# Swapping side chains on a minibinder for a bacterial photolyase-family protein

The target was a bacterial cryptochrome/DNA photolyase FAD-binding domain-containing protein.

Target sequence: MGEDIQKPLTSRMSVALAWGLISSRTLINKILKKHSISDTGAETYISELIWREFYKYIMYHNPHCMNMELQTKKRNIMWREGKQAKIYFQKWIQAQTGYKIIDSAMHQIIQTGWMHNRARMIVASVLTKNLGIDWRWGQDYFRSVLLDLDEASNNGGWQWGASVGIDPKPIRIFNPYSQQERFDPDEKYIKKYLPKDYDLKEPIIDHKIARAEALARYNLNIIK

Starting binder sequence: NEAKAVLRFMVRQFSRRFDAWDDDDDDDDDDADDAANNAFEAFFQVIEQDKKGRRILRRFERGEISIREFLRKIFRNFGFEFIFFRRRAFQ

All structures and outcomes here were computed, not measured, with each effect judged by comparing predicted interfaces.

## Variant 1

According to the structural model, E2L, W21G, D29E and F84D together increased binding. In the binder's first helix, L2 gave up a salt bridge to the target's R25 and lay against R25, I28 and N29, a plausible fit for a nonpolar side chain. In the binder's acidic loop, G21 lost most of tryptophan's contact with the target's K169, while the longer E29 reached the target's R118 for a salt bridge. Position 84 stayed off the interface. No swap could be credited alone, and all four were carried forward as the running best.

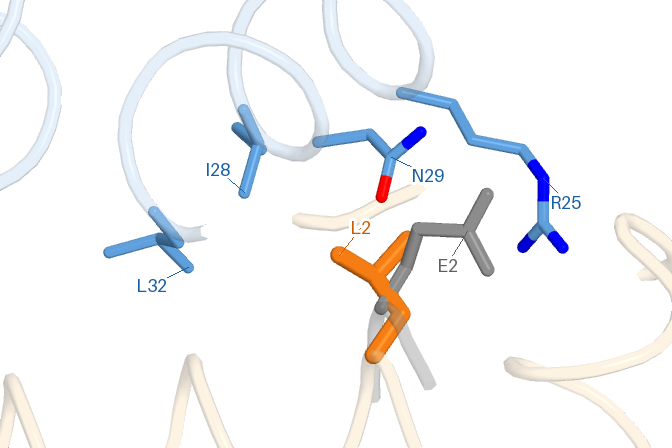
E2L beside the target's R25, I28, N29 and L32, with the old side chain gray, the new one orange and target residues blue. Each close-up shows one of several predicted models, with close polar atoms joined by dashes; the text goes by what most predictions agree on, which may be fewer bonds.

## Variant 2

The Q13N, D23Y, R76S and F80Y mutant was expected to bind less avidly than the running best. The binder's N13 kept the hydrogen bond to the target's S47, but Y23 traded a salt bridge to R182 and a hydrogen bond to Q179 for contact with the target's I171. In the binder's fourth helix, Y80 lost a backbone hydrogen bond to the target's Y57, which position 76 only grazed before and after. The missing polar bonds may explain the drop.

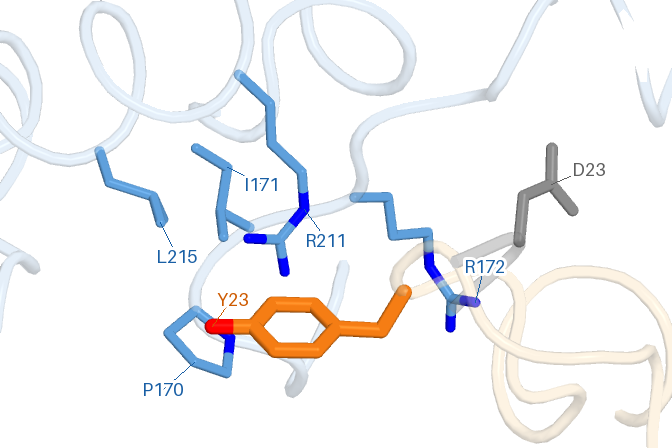
D23Y near the target's P170, I171, R172, R211 and L215, with the old binder laid onto the new pose.

## Variant 3

After F9Y, R17N, R68T and I83L, the predicted affinity was lower. The binder's Y9 gained a hydrogen bond to the backbone of the target's E43 but lost touch with L32 and S47. The shorter N17 still met the target's W51 but no longer reached M121 or W160. Binder T68 and L83 stayed against the target's E53 and F54, respectively, so thinner packing along the first helix seemed the likelier cause.

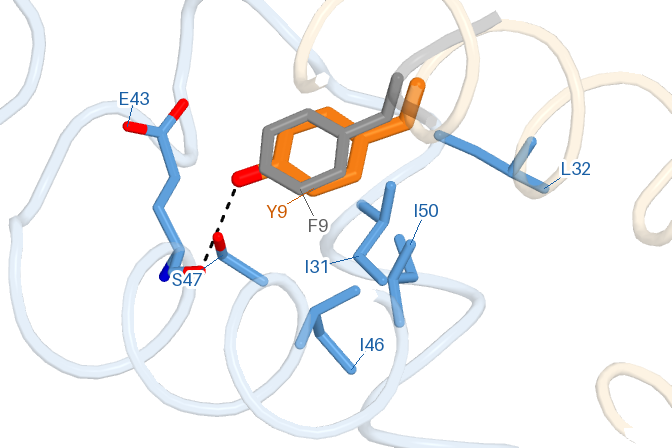
F9Y among the target's I31, L32, E43, I46, S47 and I50.

## Variant 4

According to the model, Q13E, D26N, F60Y and R72E sharply decreased binding, leaving no reliable pose. In the running best, binder Q13 had hydrogen-bonded to the target's S47, binder F60 had made a backbone hydrogen bond to R25, and D26 had no lasting partner. R72E reversed a charge that had paired with the target's E53. It might have caused repulsion there, although the target's positive K56 was also nearby.

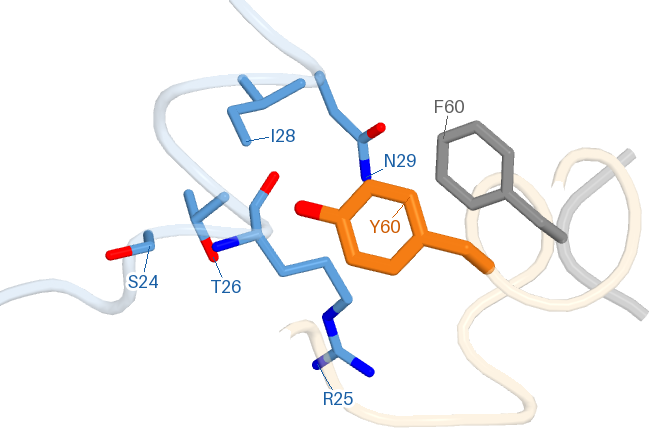
The binder's F60Y beside the target's S24, R25, T26, I28 and N29.

## Variant 5

The F9L and I67K mutant was predicted to bind far less avidly than the running best, and the model could not place it with confidence. The binder's F9 had spanned the target's L32, E43, I46, S47 and I50, while I67, in the fourth helix, had rested against the target's I28. A smaller side chain and a new charge could each have disturbed this largely hydrophobic patch.

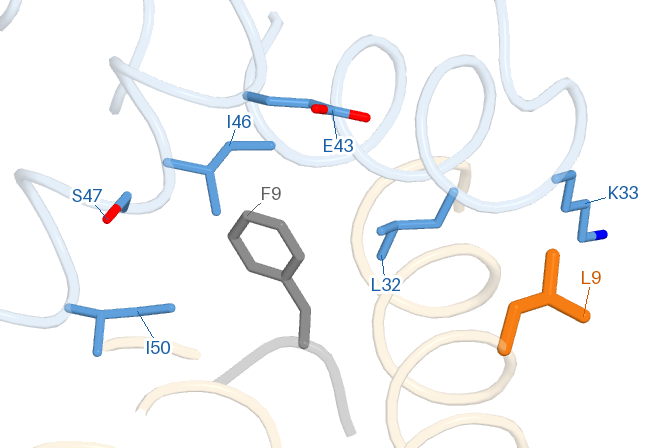
F9L laid onto the earlier design's pose, with the target's L32, K33, E43, I46, S47 and I50.

## Variant 6

After R17V, F18Y, D19E and I67M, the computed affinity was much lower. The binder's V17 lost the target's M121. Y18 kept only P168, whereas phenylalanine had also touched the target's W51, W160, I166 and D167 and made a backbone hydrogen bond to R172. Perhaps the added hydroxyl was hard to accommodate among those rings. Binder E19 lost a faint contact with R172, and M67 added one with the target's L49.

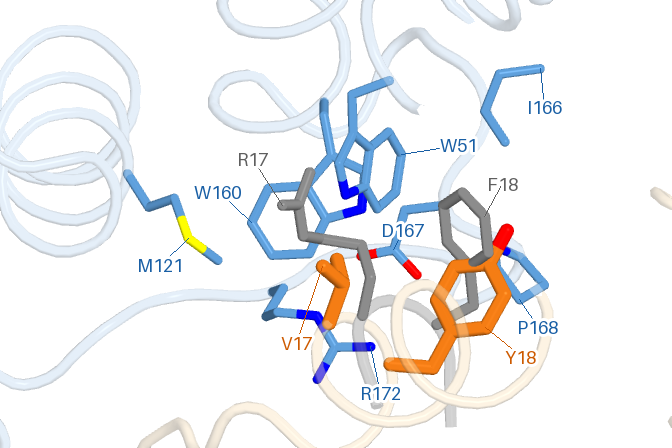
F18Y and R17V with the target's W51, M121, W160, I166, D167, P168 and R172.

## Variant 7

In the structural model, F14L and G21F decreased binding. The binder's L14 touched the same target residues as phenylalanine, I50, W51 and F54, while F21 gained contacts with R182 and F183 and a backbone hydrogen bond to Q179. These contacts did not explain the decline. Losses elsewhere may have mattered, including binder F18's contact with the target's W160 and binder R72's salt bridge to E53.

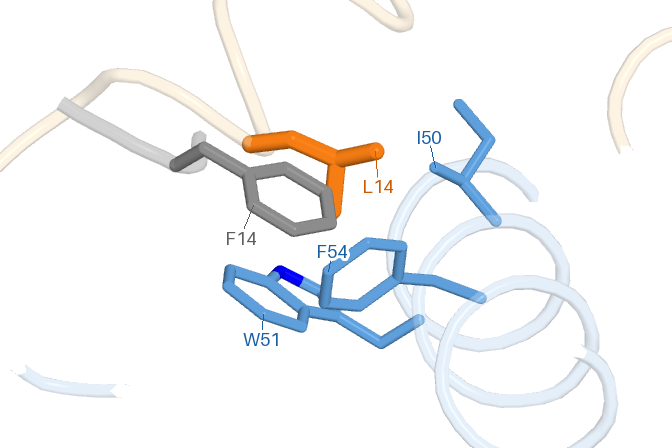
F14L against the target's I50, W51 and F54.

## Variant 8

The V6G and D26Y mutant was expected to bind much more weakly than the running best, and its placement was uncertain. The binder's V6 had only brushed the target's I28 and L32, and D26 had no persistent contact, so the interface offered little explanation. Glycine is a poor helix former and may have loosened the binder's first helix.

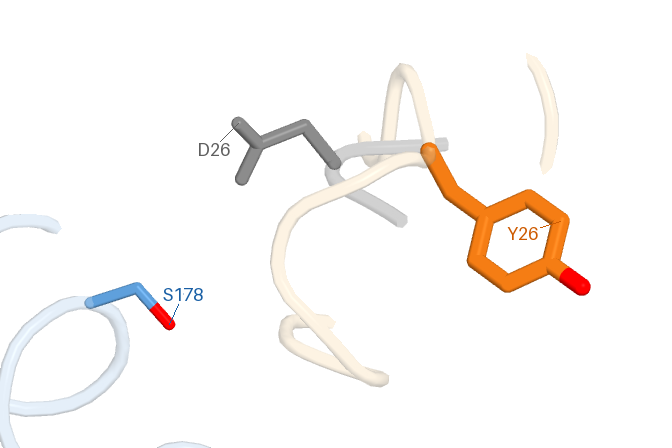
D26Y near the target's S178.

## Variant 9

After L2I, F14Q, R16H and D24L, the predicted affinity was far lower, with no trustworthy pose. The binder's Q14 put a polar amide where a ring had met the target's I50, W51 and F54, and L24 removed the charge that had paired with the target's R211. Either could have hurt. Binder L2I changed the branching beside the target's I28, and R16 had scarcely reached the target's M1.

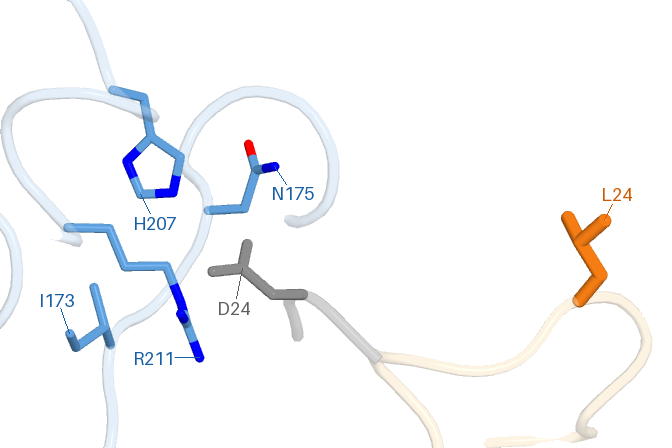
D24L laid onto the earlier design's pose, with the target's I173, N175, H207 and R211.

## Variant 10

According to the model, L2A and D23E left binding essentially unaffected. The binder's A2 only skimmed the target's R25 and I28, and E23 touched I173 instead of bonding to Q179 and R182. Binder D24 also lost its salt bridge to the target's R211. These particular contacts therefore looked dispensable, which weakened the explanations based on them in variants 1, 2 and 9. The running best stayed.

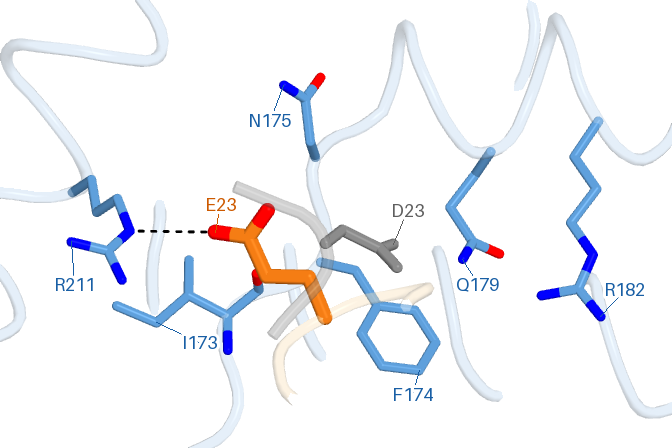
D23E among the target's I173, F174, N175, Q179, R182 and R211.

## Variant 11

The F14N, R17K, I67M and I83F mutant was predicted to bind far less avidly than the running best, and no dependable complex emerged. The binder's N14 was small and polar for the hydrophobic surface around the target's W51. K17 kept the charge but lacked arginine's flat guanidinium group, which can lie against rings such as W51 and W160. Binder positions 67 and 83, previously against the target's I28 and F54, changed too, so the cause remained open.

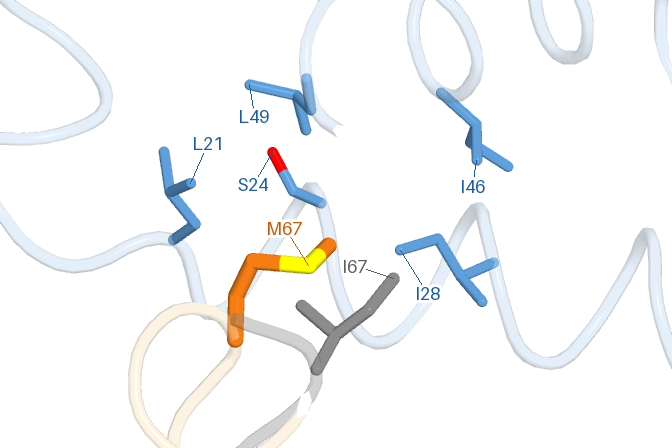
I67M near the target's L21, S24, I28, I46 and L49.

## Variant 12

After A5P, F14P, R17F and I83F, the modelled affinity was much lower and the pose was unresolved. Proline cannot donate a backbone hydrogen bond, so two of them probably disrupted the binder's first helix, where A5 had met the target's L32 and F14 its I50, W51 and F54. Any effect of the new rings at binder positions 17 and 83 could not be separated from that.

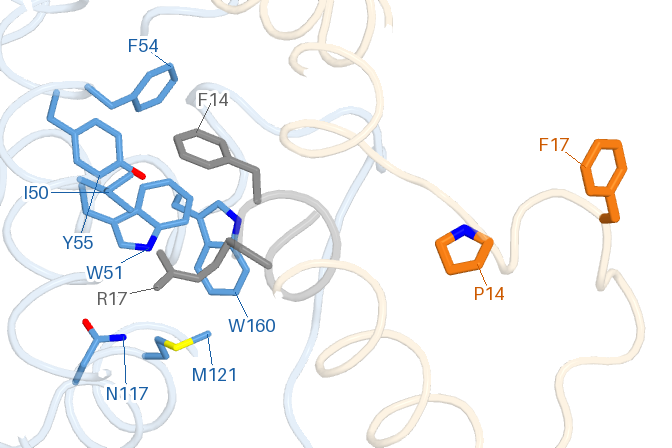
R17F and F14P laid onto the earlier design's pose, with the target's I50, W51, F54, Y55, N117, M121 and W160.

## Variant 13

According to the structural model, R86I and R87H increased binding. Neither arginine, late in the binder's fourth helix, had held a stable contact, and I86 made none either. H87, however, hydrogen-bonded to the backbone of the target's I166 and leaned against P168. A compact polar ring can do both jobs, making it the likelier contributor, though it was not tested alone. Binder F82 also gained the target's F54, while F14 lost I50 and F18 lost W51. Both swaps joined the running best.

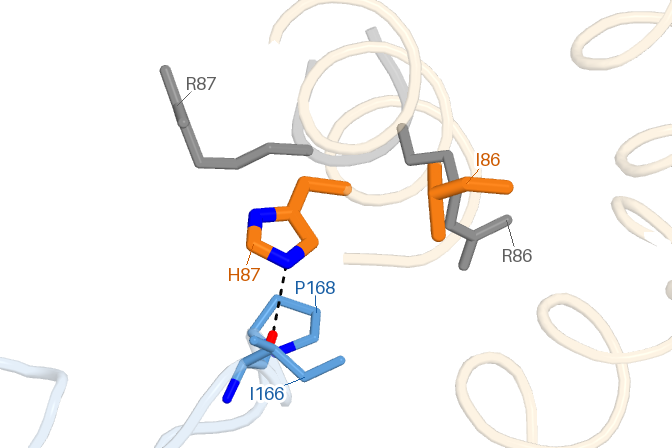
R87H and R86I with the target's I166 and P168.

## Variant 14

The A20F, D28E, R62Y and F75W mutant was expected to bind less avidly than the running best. The binder's F20 kept its backbone hydrogen bond to the target's R172 and added R118 and F174, but E28 lost the salt bridge to R182. Binder Y62 stayed out of contact. W75 met the target's E53, F54 and Y57 as before, yet binder F82 left F54, possibly displaced by the larger ring.

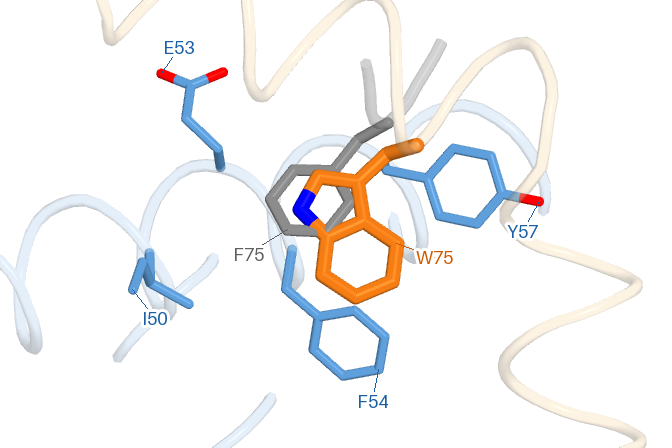
F75W against the target's I50, E53, F54 and Y57.

## Variant 15

After F14I, R17P, G21Y and G79L, the predicted affinity was far lower. The binder's P17 kept the target's W51 but lost M121 and W160, and may have bent the helix. The other swaps added target contacts: I14 with I50, Y21 with Q179 and R182, and L79 with F54, I58 and H61. However, binder F80 lost its backbone hydrogen bond to the target's Y57, perhaps because leucine crowded the neighboring position.

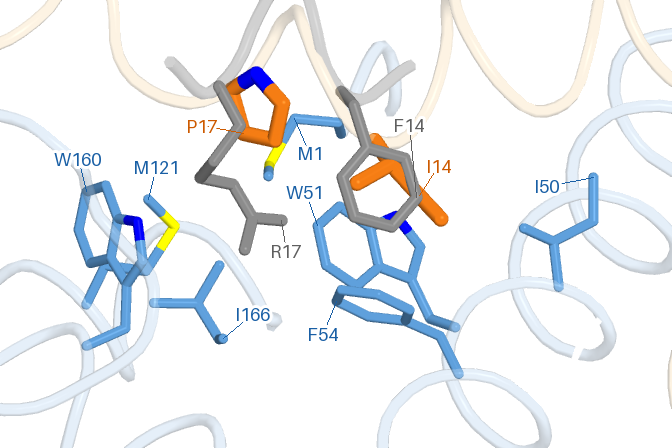
R17P and F14I with the target's M1, I50, W51, F54, M121, W160 and I166.

## Variant 16

In the model, M10V, D22S, D23N and F75I greatly decreased binding, and the binder found no convincing position. V10 and I75 put shorter, β-branched side chains into helices that had met the target's I50 and its E53, F54 and Y57, respectively, which may have weakened packing. The loop swaps removed two negative charges: binder D22 had lain near the target's K169 and R211, and D23 had hydrogen-bonded to the backbone of N175.

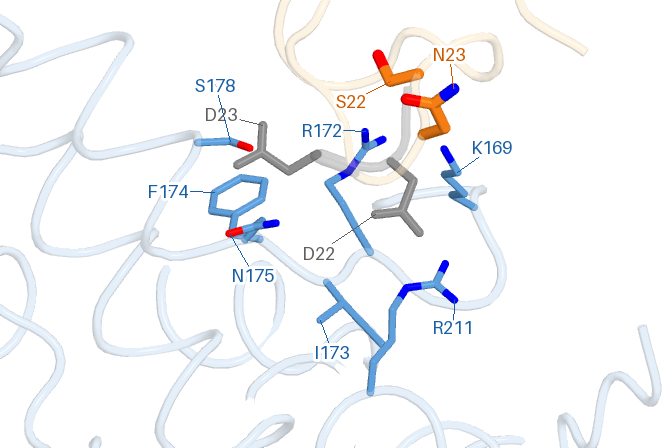
D23N and D22S laid onto the earlier design's pose, with the target's K169, R172, I173, F174, N175, S178 and R211.

## Variant 17

The A35R and R68Q mutant was predicted to bind about as well as the running best. Position 35, in the binder's second helix, stayed clear of the target. Q68 replaced a salt bridge to the target's E53 with a hydrogen bond, touched L49 and removed a positive charge near K56. These changes may have balanced out, and neither swap was kept.

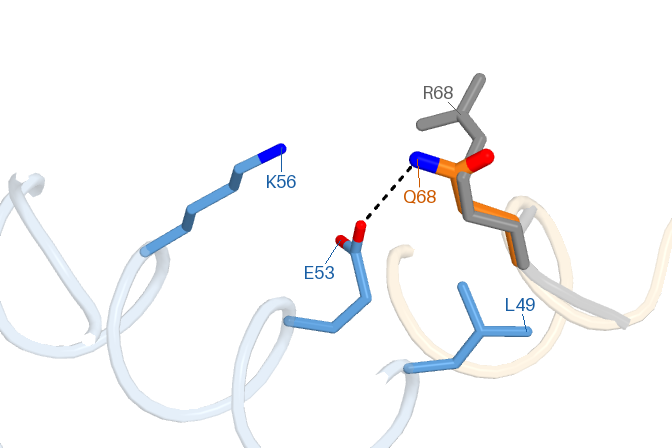
R68Q beside the target's L49, E53 and K56.

## What the predictions favor

The best design was variant 13, which carried E2L, W21G, D29E, F84D, R86I and R87H. It had a confidently modelled interface and was predicted to bind better than the start.

Final binder sequence: NLAKAVLRFMVRQFSRRFDAGDDDDDDDEDDADDAANNAFEAFFQVIEQDKKGRRILRRFERGEISIREFLRKIFRNFGFEFIDFIHRAFQ

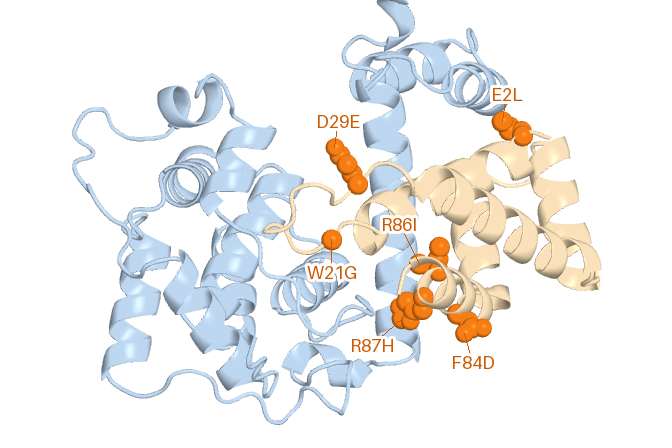
The final complex, with the target pale blue, the binder pale orange and side chains that differ from the start as orange spheres.

Because swaps always came in groups, these preferences are inferences. The predictions favored keeping phenylalanine at binder positions 9, 14 and 18, facing the target's hydrophobic surface from L32 and I46 through W51 and F54 to W160 and P168. They also favored arginine at 17, reaching W51, M121 and W160. Every variant that changed one of these four fared worse.

In the binder's fourth helix, the favored side chains were nonpolar I67, L71, F75 and I83, covering the target's I28, L49, F54 and Y57. Position 68 accepted arginine or glutamine beside the target's E53, and histidine at 87 suited I166 and P168. The binder's loop was best left acidic near the target's R182 and R211, with glycine at 21, though individual salt bridges could be lost.

The predictions argued against proline or glycine in the first helix, polar or charged replacements on the hydrophobic face, and aromatic rings added to the loop, even when they made new contacts.